The target was a 2OG-Fe(II) oxygenase from Xanthomonadales, and the sequence shown may be only one domain of it.

Target sequence: MGFFYTQIDRYLGEYNARLPMSLPVPTRPLLEDLRIKRYRNDADDRFQPHFDAGDKYANRYMVFLWYLNDVAEGGETEFSDLGIKVQARAGRLLMFPPYWMFQHAGLKPRSNDKYIVSTYMLF

Starting binder, a nanobody, numbered sequentially along the chain: QVQLQESGGGLVQPGGSLRLSCAASGSIAGIDAVGWYRQAPGKQREPVAISLSERYKAYAEPVKGRFTISRDNAQNKVYLQMNSLKPEDTAVYYCWLFDRRRRSRSWGQGTQVTVSS

This is the structural model for those sequences.
């Protein structure tokens, strides 16, 4: 049964409805392996500004980032060129293209550990 | 509120296998995520495996390739197959689900897994 596949299609449908483009984001994607990532608040666990499509990852075209827990202080995903910080809140899904316009950093969590699940849609 | 009950823990030798089972009191078909967390003595509870579907699964790096999460939506059960167990896998394992609509998490009571010679 394709229950979770239907959930991904729903998220993509919501994304396309909010950002109506001449060609919408394709559905029925190939995804990379989903990964649980931990960022510790008692270490210098941060991610330098980067974008996710390039070099050997040139076929990535959408990022999915699920926040698994709240982080009250620090731990934001910062899009410095856009002037946006996204706070880690349990159950929040962040979707964005993996290109230079969406360079982002993972800021150090200060109040507690941050856990996320991340993956990428591939052409 | 869905209630969760784990089973299948126990004592096992290094290199051994165990299969954990989690029975849910209600439907898990509409739930965004189900999975397993673990807590070793003196440590924080950490995610081990998350299932978004039969196809979309996420694992913590220390267990990737050794542990496999699966779910049976018809019977409202979640499983964790643990192979090639190591002493560092010793922990209480908790079944977990996240209901995005309610922005809530549900936990089981936990089942002890001990990997020791």
């Amino acid at each position: 049964m394709g229950f979770f596949y239907t959930q991904i299609d729903r998220y993509l449908g919501e994304y396309n409805a909010r950002l109506p483009m001449s060609l919408p984001v394709p559905t029925r994607p190939l995804l990379e392996d989903l990964r649980i990532k931990r960022y510790r608040n008692d270490a210098d666990d941060r991610f330098q500004p980067h974008f996710d499509a390039g070099d050997k990852y040139a076929n990535r075209y959408m990022v999915f980032l699920w926040y698994l827990n709240d982080v009250a202080e620090g731990g934001e995903t910062e899009f410095s060129d856009l002037g946006i910080k996204v706070q880690a809140r349990a159950g929040r899904l962040l979707m964005f293209p993996p290109y230079w316009m969406f360079q982002h950093a993972g800021l150090k969590p200060r109040s507690n550990d941050k856990y996320i699940v991340s993956t990428y849609m591939l052409f | 509120q869905v209630q969760l009950q784990e089973s299948g823990g126990g004592l096992v030798q290094p290199g051994g296998s165990l299969r954990l089972s989690c029975a849910a009191s209600g439907s898990i078909a509409g739930i965004d995520a189900v999975g397993w967390y673990r807590q070793a003595p003196g440590k924080q509870r950490e995610p081990v495996a998350i299932s978004l579907s039969e196809r979309y699964k996420a694992y913590a790096e220390p267990v990737k390739g050794r542990f496999t999460i699966s779910r049976d939506n018809a019977q409202n059960k979640v499983y964790l197959q643990m192979n090639s167990l190591k002493p560092e896998d010793t922990a209480v394992y908790y079944c977990w689900l996240f209901d995005r609509r309610r922005r809530s998490r549900s936990w089981g009571q936990g089942t002890q897994v001990t990997v020791s010679s």

Every structure and every change in binding described here was computed, not measured: the verdicts reflect how a structure prediction model rated each variant's interface with the target.

## Design 1: Y56H

This substitution sat in CDR2, the second of the nanobody's three binding loops. In the parent sequence, Tyr56 packed against the target's Ile8 and Leu31. Applied to this binder, Y56H was predicted to be beneficial for binding the target, so it was carried forward. His56 kept Leu31 and exchanged Ile8 for Leu34. Elsewhere, the binder's Arg100 came to rest on the target's Tyr11, while Lys64 lost its salt bridge with Asp33. Perhaps the smaller aromatic ring suited this spot better, though the contacts alone did not settle it.

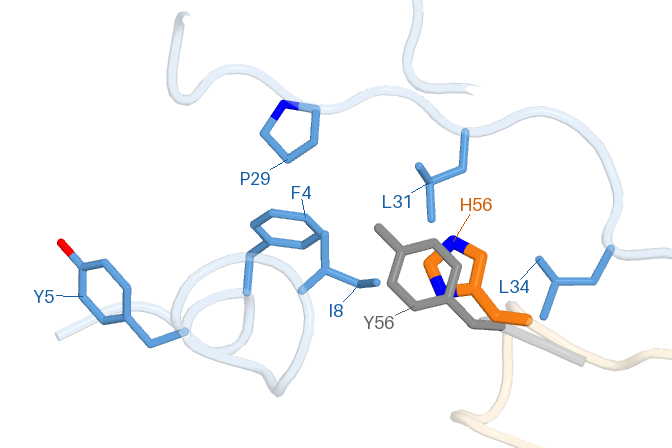
Y56H near the target's Ile8, Leu31 and Leu34, with the old side chain in gray, the new one in orange and the target's residues in blue. The close-ups each come from a single predicted structure, whose polar contacts are dashed; the description keeps to bonds found in a majority of the models.

## Design 2: R55Q

Next door in CDR2, Arg55 had no steady contact with the target. With R55Q engineered into this binder, the target was predicted to find it an unchanged partner, and the parent sequence stayed as it was. Gln55 also made no steady contact. The substitution removed a positive charge, but apparently one that was doing little at the interface.

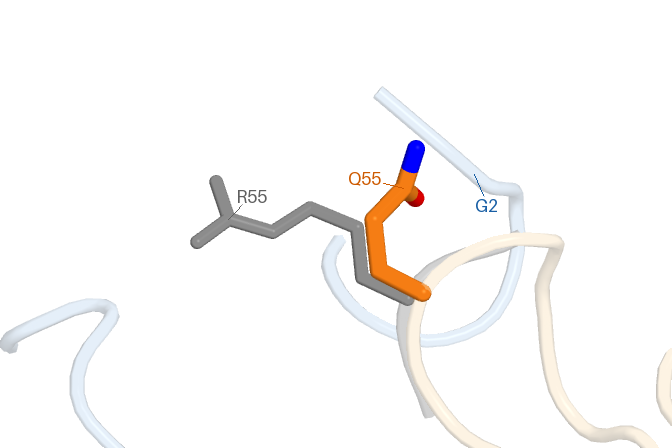
R55Q, with the target's Gly2 nearby.

## Design 3: L52E, A58L, Y59K and R101F

Three of these substitutions fell in CDR2 and one, R101F, in CDR3. Leu52 packed on the target's Leu34 and Trp66. Ala58 sat against Leu34, Arg35, Ile36 and Val117. Tyr59 only grazed Ile36, and Arg101 only grazed Arg10. With all four introduced, the predicted verdict for binding was a severe impairment, and none was kept. The model could not place this variant reliably, so its new contacts cannot be read. A charged glutamate in an oily pocket is one plausible culprit, but the four changes came together.

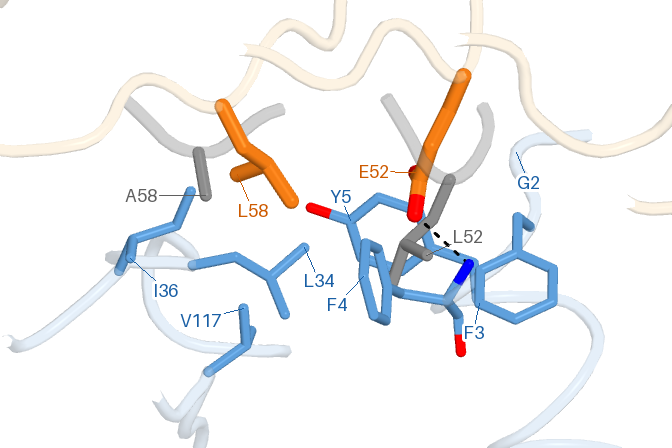
L52E and A58L near the target's Leu34, Ile36 and Val117.

## Design 4: D32I, K57R, Y59F and F98Y

Asp32, in CDR1, held a salt bridge with the target's Arg10 and a hydrogen bond to Tyr11. Lys57 brushed Leu34, Tyr59 brushed Ile36, and Phe98, in CDR3, packed on Gly91. What this set produced, where the target was concerned, was much weaker predicted binding, and the parent sequence was retained. Again no dependable placement emerged. Isoleucine carries no charge and could not have replaced aspartate's salt bridge, which may have contributed, but no single change can be blamed.

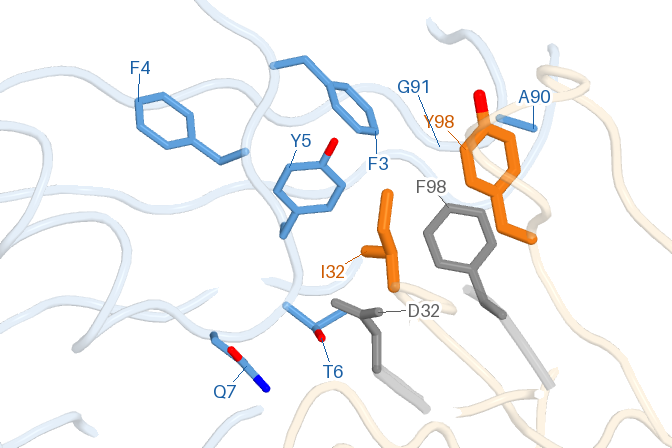
D32I and F98Y, with the target's Gln7, Ala90 and Gly91 among the residues drawn.

## Design 5: D32N, A58L and R100W

This design altered Asp32, with its links to the target's Arg10 and Tyr11, in a gentler way. It also enlarged Ala58, which nestled among Leu34, Arg35, Ile36 and Val117, and replaced Arg100, which packed on Tyr11. Relative to the parent sequence, the three substitutions made the binder a far poorer predicted binder of the target, and they were dropped. The variant's contacts were too uncertain to interpret. Asparagine is close to aspartate in size but lacks its charge, so a lost salt bridge may be part of the story.

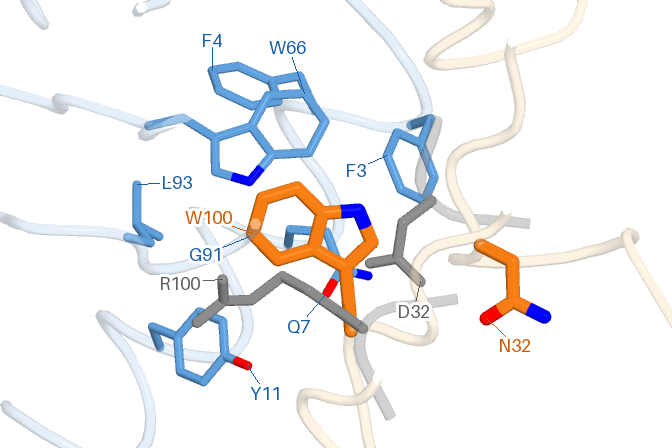
D32N and R100W, with the target's Tyr11, Trp66 and Gly91 among the residues drawn.

## Design 6: A29S, S53T, H56Y and K57T

Ala29, in CDR1, and Ser53, in CDR2, had no steady contact. His56 packed on the target's Leu31 and Leu34, and Lys57 skimmed Leu34. Applied to this binder, the set was predicted to be neutral for binding the target, so nothing was carried forward. Thr53 now reached Gln7, Tyr56 held the same two leucines, Thr57 still skimmed Leu34, and Ser29 touched nothing steadily. Further off, Tyr37 hydrogen-bonded to the backbone of Leu68, Arg101 packed on Arg10, and Arg105 formed a salt bridge with Asp70. The contacts do not explain why these additions brought no predicted gain.

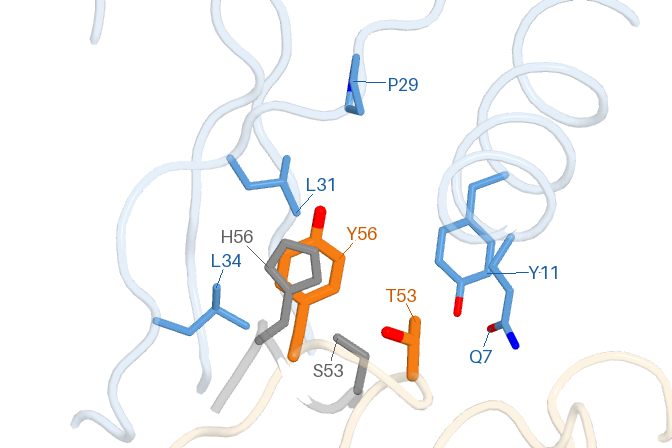
S53T and H56Y near the target's Gln7, Leu31 and Leu34.

## Design 7: R101W

In CDR3, Arg101 made only slight contact with the target's Arg10. With R101W engineered into this binder, the target was predicted to find it an unchanged partner, and the parent sequence stood. Trp101 packed on Arg10, Tyr11 and Glu14, a clear increase in touching. A large aromatic side chain can cover more surface, but here the extra coverage was not rewarded, and the contacts do not say why.

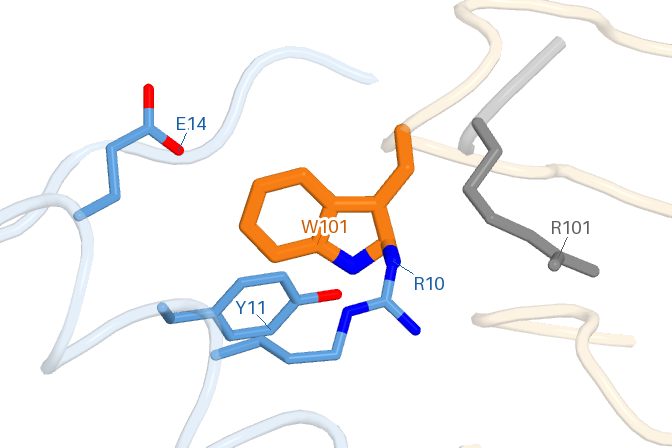
R101W beside the target's Arg10, Tyr11 and Glu14.

## Design 8: D32N, A58L, R100K and R105G

Asp32 still held the target's Arg10 and Tyr11, Ala58 still lay against Leu34, Arg35, Ile36 and Val117, and Arg100 packed on Tyr11. Arg105, also in CDR3, lightly touched Leu68 and Ala90. With these four introduced, the predicted verdict for binding was a large impairment, and all were set aside. The model offered no trustworthy arrangement of the complex. The lost charge at position 32 and the added bulk at 58 are both reasonable suspects, and this design could not separate them.

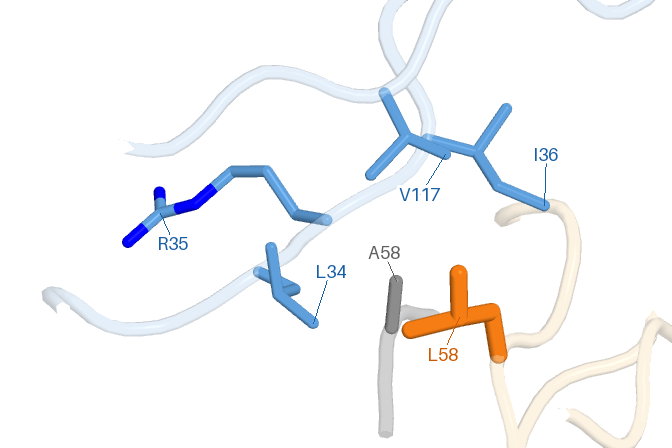
A58L among the target's Leu34, Arg35, Ile36 and Val117.

## Design 9: A58V, Y59F and F98P

Here Ala58, against the target's Leu34, Arg35, Ile36 and Val117, received a more modest enlargement. Tyr59 had only a passing contact with Ile36, and Phe98 packed on Gly91. What the trio produced, where the target was concerned, was far weaker predicted binding, and the parent sequence was kept. The new contacts could not be assigned with confidence. Proline lacks the aromatic ring that had covered Gly91, which may have hurt, but valine's added size is an equally open explanation.

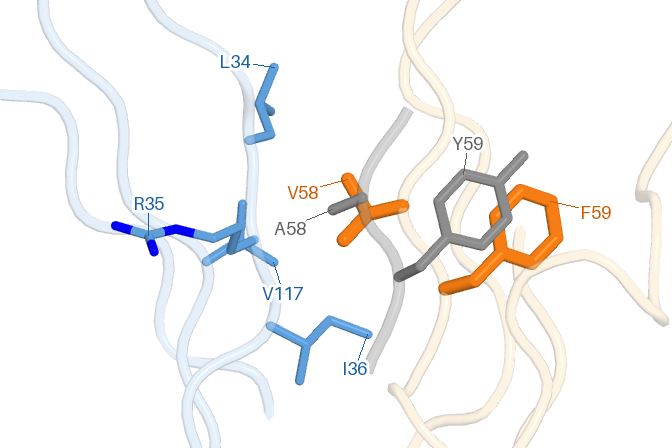
A58V and Y59F near the target's Leu34, Arg35, Ile36 and Val117.

## Design 10: A58Y

This time position 58 changed alone. Ala58 packed on the target's Leu34, Arg35, Ile36 and Val117. Relative to the parent sequence, A58Y made the binder a far poorer predicted binder of the target, and it was rejected. No reliable placement came back, but the result had only one possible source. Tyrosine is much larger than alanine, so the likeliest reading is that this close-packed spot had no room for it.

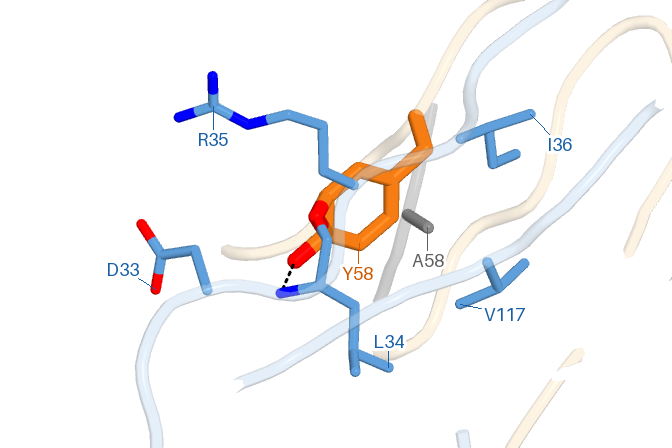
A58Y near the target's Leu34, Arg35, Ile36 and Val117.

## Design 11: A33I, L52I and S53I

Ala33, in CDR1, and Ser53, in CDR2, made no steady contact, while Leu52 packed on the target's Leu34 and Trp66. Applied to this binder, the three isoleucines were predicted to be beneficial for binding the target, and all were carried forward. Ile33 packed on Trp66, Ile52 added Val117 to its earlier contacts, and Ile53 packed on Ile8 and Trp66. Elsewhere, Tyr37 hydrogen-bonded to the backbone of Leu68, Gln44 met Asn112, and Arg55 packed on Phe4. More oily surface facing an oily patch probably helped, though the share owed to each substitution is unknown.

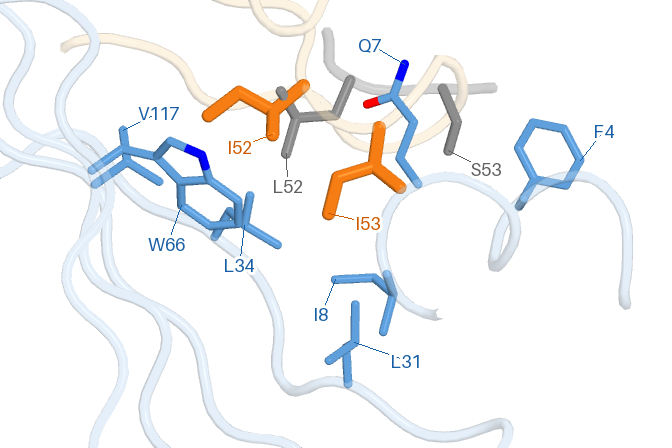
L52I and S53I near the target's Ile8, Leu34, Trp66 and Val117.

## Design 12: R55I

Arg55 now packed on the target's Phe4. With R55I engineered into this binder, the target was predicted to find it a looser partner, and the parent sequence kept its arginine. Ile55 hardly reached Phe4. The weakened contact probably accounts for the loss: being oily was not enough when the side chain no longer covered its neighbor.

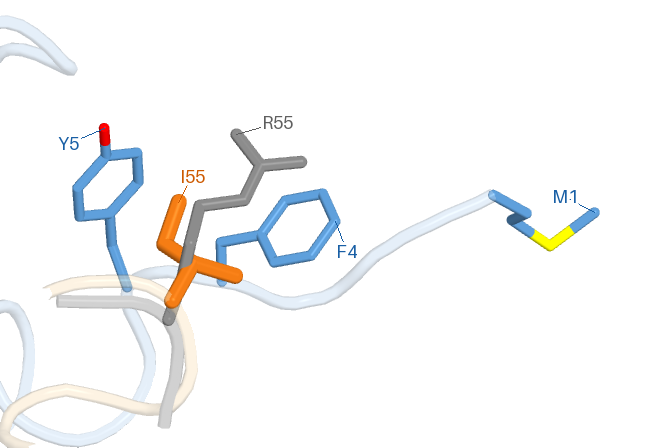
R55I, with the target's Met1, Phe4 and Tyr5.

## Design 13: I50F, I53R, Y59F and F98R

Ile50, in CDR2, packed on the target's Ile36 and Leu68. Ile53 packed on Ile8 and Trp66, Tyr59 grazed Ile36, and Phe98 covered Gly91. With these introduced, the predicted verdict for binding was a drastic impairment, and none was retained. The model could not settle on a pose. Two of the changes put positive charge where oily side chains had been, a plausible cause, but the larger ring at position 50 was never tested apart from them.

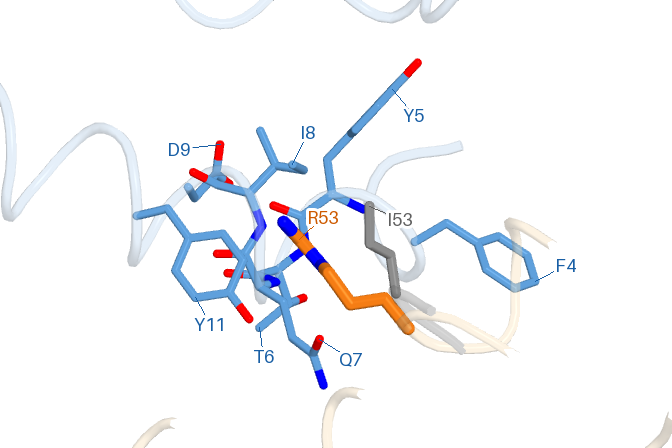
I53R laid onto the earlier design's pose, near the target's Tyr5, Gln7 and Ile8.

## Design 14: I52L

Ile52 packed on the target's Leu34, Trp66 and Val117. What I52L produced, where the target was concerned, was unaltered predicted binding, so isoleucine stayed. Leu52 met the same three residues, although the neighboring Ile53 no longer packed on Trp66. Leucine and isoleucine are alike in size and oiliness, which probably explains the tie.

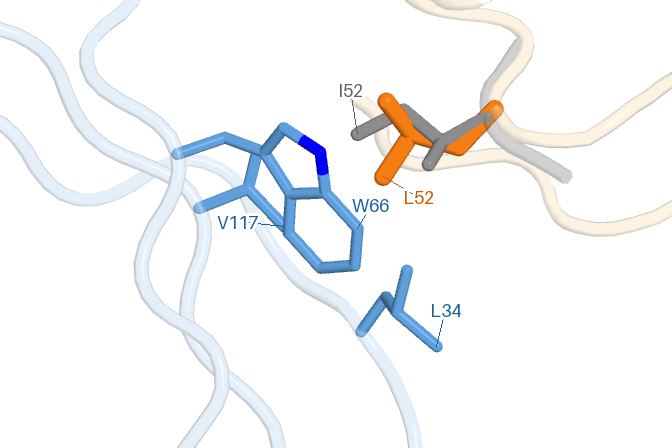
I52L beside the target's Leu34, Trp66 and Val117.

## Design 15: I50M, R55W, H56T and A58L

Ile50 packed on the target's Ile36 and Leu68, Arg55 on Phe4, His56 on Leu31 and Leu34, and Ala58 on Leu34, Arg35 and Val117. Relative to the parent sequence, this set made the binder a far poorer predicted binder of the target, and it was discarded. The variant's contacts could not be read. Leucine's bulk at position 58 is a likely contributor, given what tyrosine did there alone, but the other three changes remain possible causes.

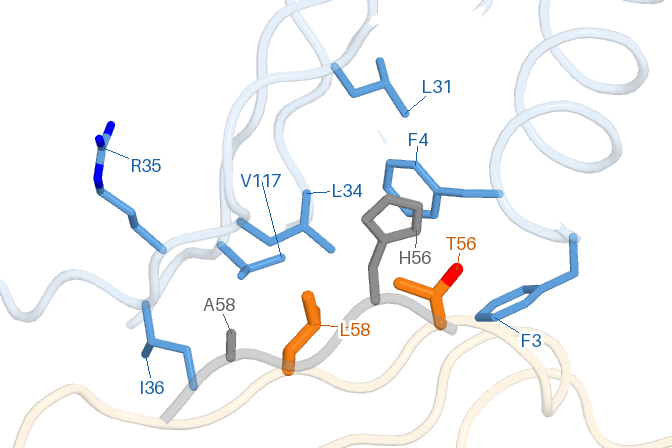
H56T and A58L near the target's Leu31, Leu34, Ile36 and Val117.

## Design 16: R55Q, K57P, Y59M and R100Q

Arg55 packed on the target's Phe4, Lys57 skimmed Leu34, and Tyr59 skimmed Ile36. Arg100 packed on Tyr11 and formed a salt bridge with Glu14. Applied to this binder, the four were predicted to be beneficial for binding the target, and all were carried forward. Gln55 packed on Phe3, Pro57 and Met59 kept their light contacts, and Gln100 only grazed Arg10. Ile50 gained Val117, Ile53 gained Tyr5, and the backbone of Ile52 hydrogen-bonded to Gln7. Against that, Ile33 lost Trp66, Tyr37 lost its hydrogen bond, and Gln44 lost Asn112. Less positive charge near Arg10 may have helped, but the gain belongs to the set.

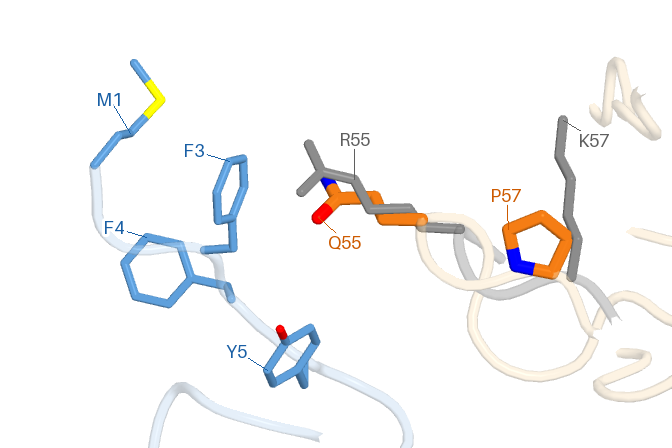
R55Q and K57P, with the target's Phe3, Phe4 and Tyr5.

## Design 17: I53S, P57K and Q100R

Ile53 now packed on the target's Tyr5, Gln7, Ile8 and Leu34. Pro57 lightly touched Leu34, and Gln100 lightly touched Arg10. With these three engineered into this binder, the target was predicted to find it a much looser partner, and the parent sequence stood. Ser53 had no steady contact, Lys57 still only touched Leu34, Arg100 returned to Tyr11, and Ile52 packed on Leu34. The small, polar serine gave up a whole cluster of contacts, probably a large part of the loss, though the other two changes may have added to it.

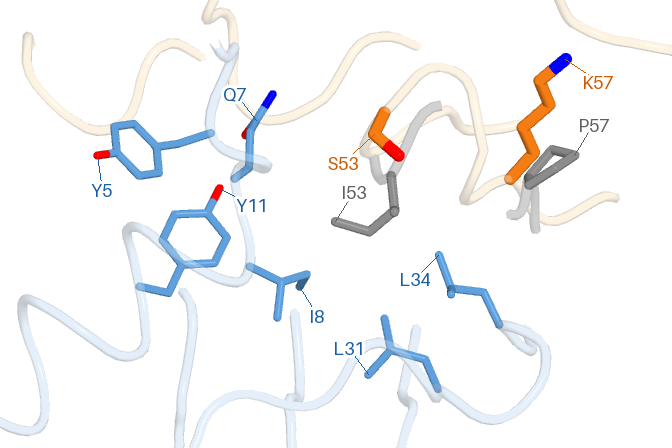
I53S and P57K near the target's Tyr5, Gln7, Ile8 and Leu34.

## The best design

The overall best was Design 16, which combined Y56H, then A33I, L52I and S53I, then R55Q, K57P, Y59M and R100Q. It was predicted to bind far better than the starting nanobody.

Final binder sequence: QVQLQESGGGLVQPGGSLRLSCAASGSIAGIDIVGWYRQAPGKQREPVAISIIEQHPAMAEPVKGRFTISRDNAQNKVYLQMNSLKPEDTAVYYCWLFDQRRRSRSWGQGTQVTVSS

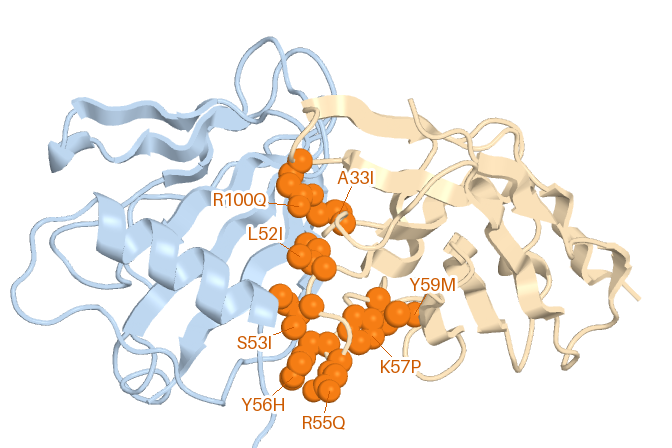
The whole final complex, with the target in pale blue, the binder in pale orange and the side chains that differ from the start as orange spheres.

## What this target wants from a binder

The predictions favored an oily CDR2 set against the target's Ile8, Leu34, Ile36, Trp66 and Val117. Position 52 accepted isoleucine or leucine equally. Position 53 appeared to favor isoleucine, since sets placing arginine or serine there fared far worse. Ile50 is best left alone, although its replacements were tested only in company.

Position 58 needs a small side chain. Tyrosine failed there by itself, and every set containing leucine or valine failed too. Position 55 depended on its surroundings: glutamine was neutral at first and later part of a winning set, while isoleucine alone was worse. At position 56, histidine improved on tyrosine at first, yet a later set restoring tyrosine was neutral, so that preference is soft.

Asp32 is worth keeping for its salt bridge with the target's Arg10, and Phe98 for its cover over Gly91. Every set that changed either one failed badly, though neither was tested alone. Near Arg10, glutamine at position 100 looked preferable to arginine, again only within sets. Finally, added contact is no guarantee: Trp101 touched more of the target and gained nothing in the predictions.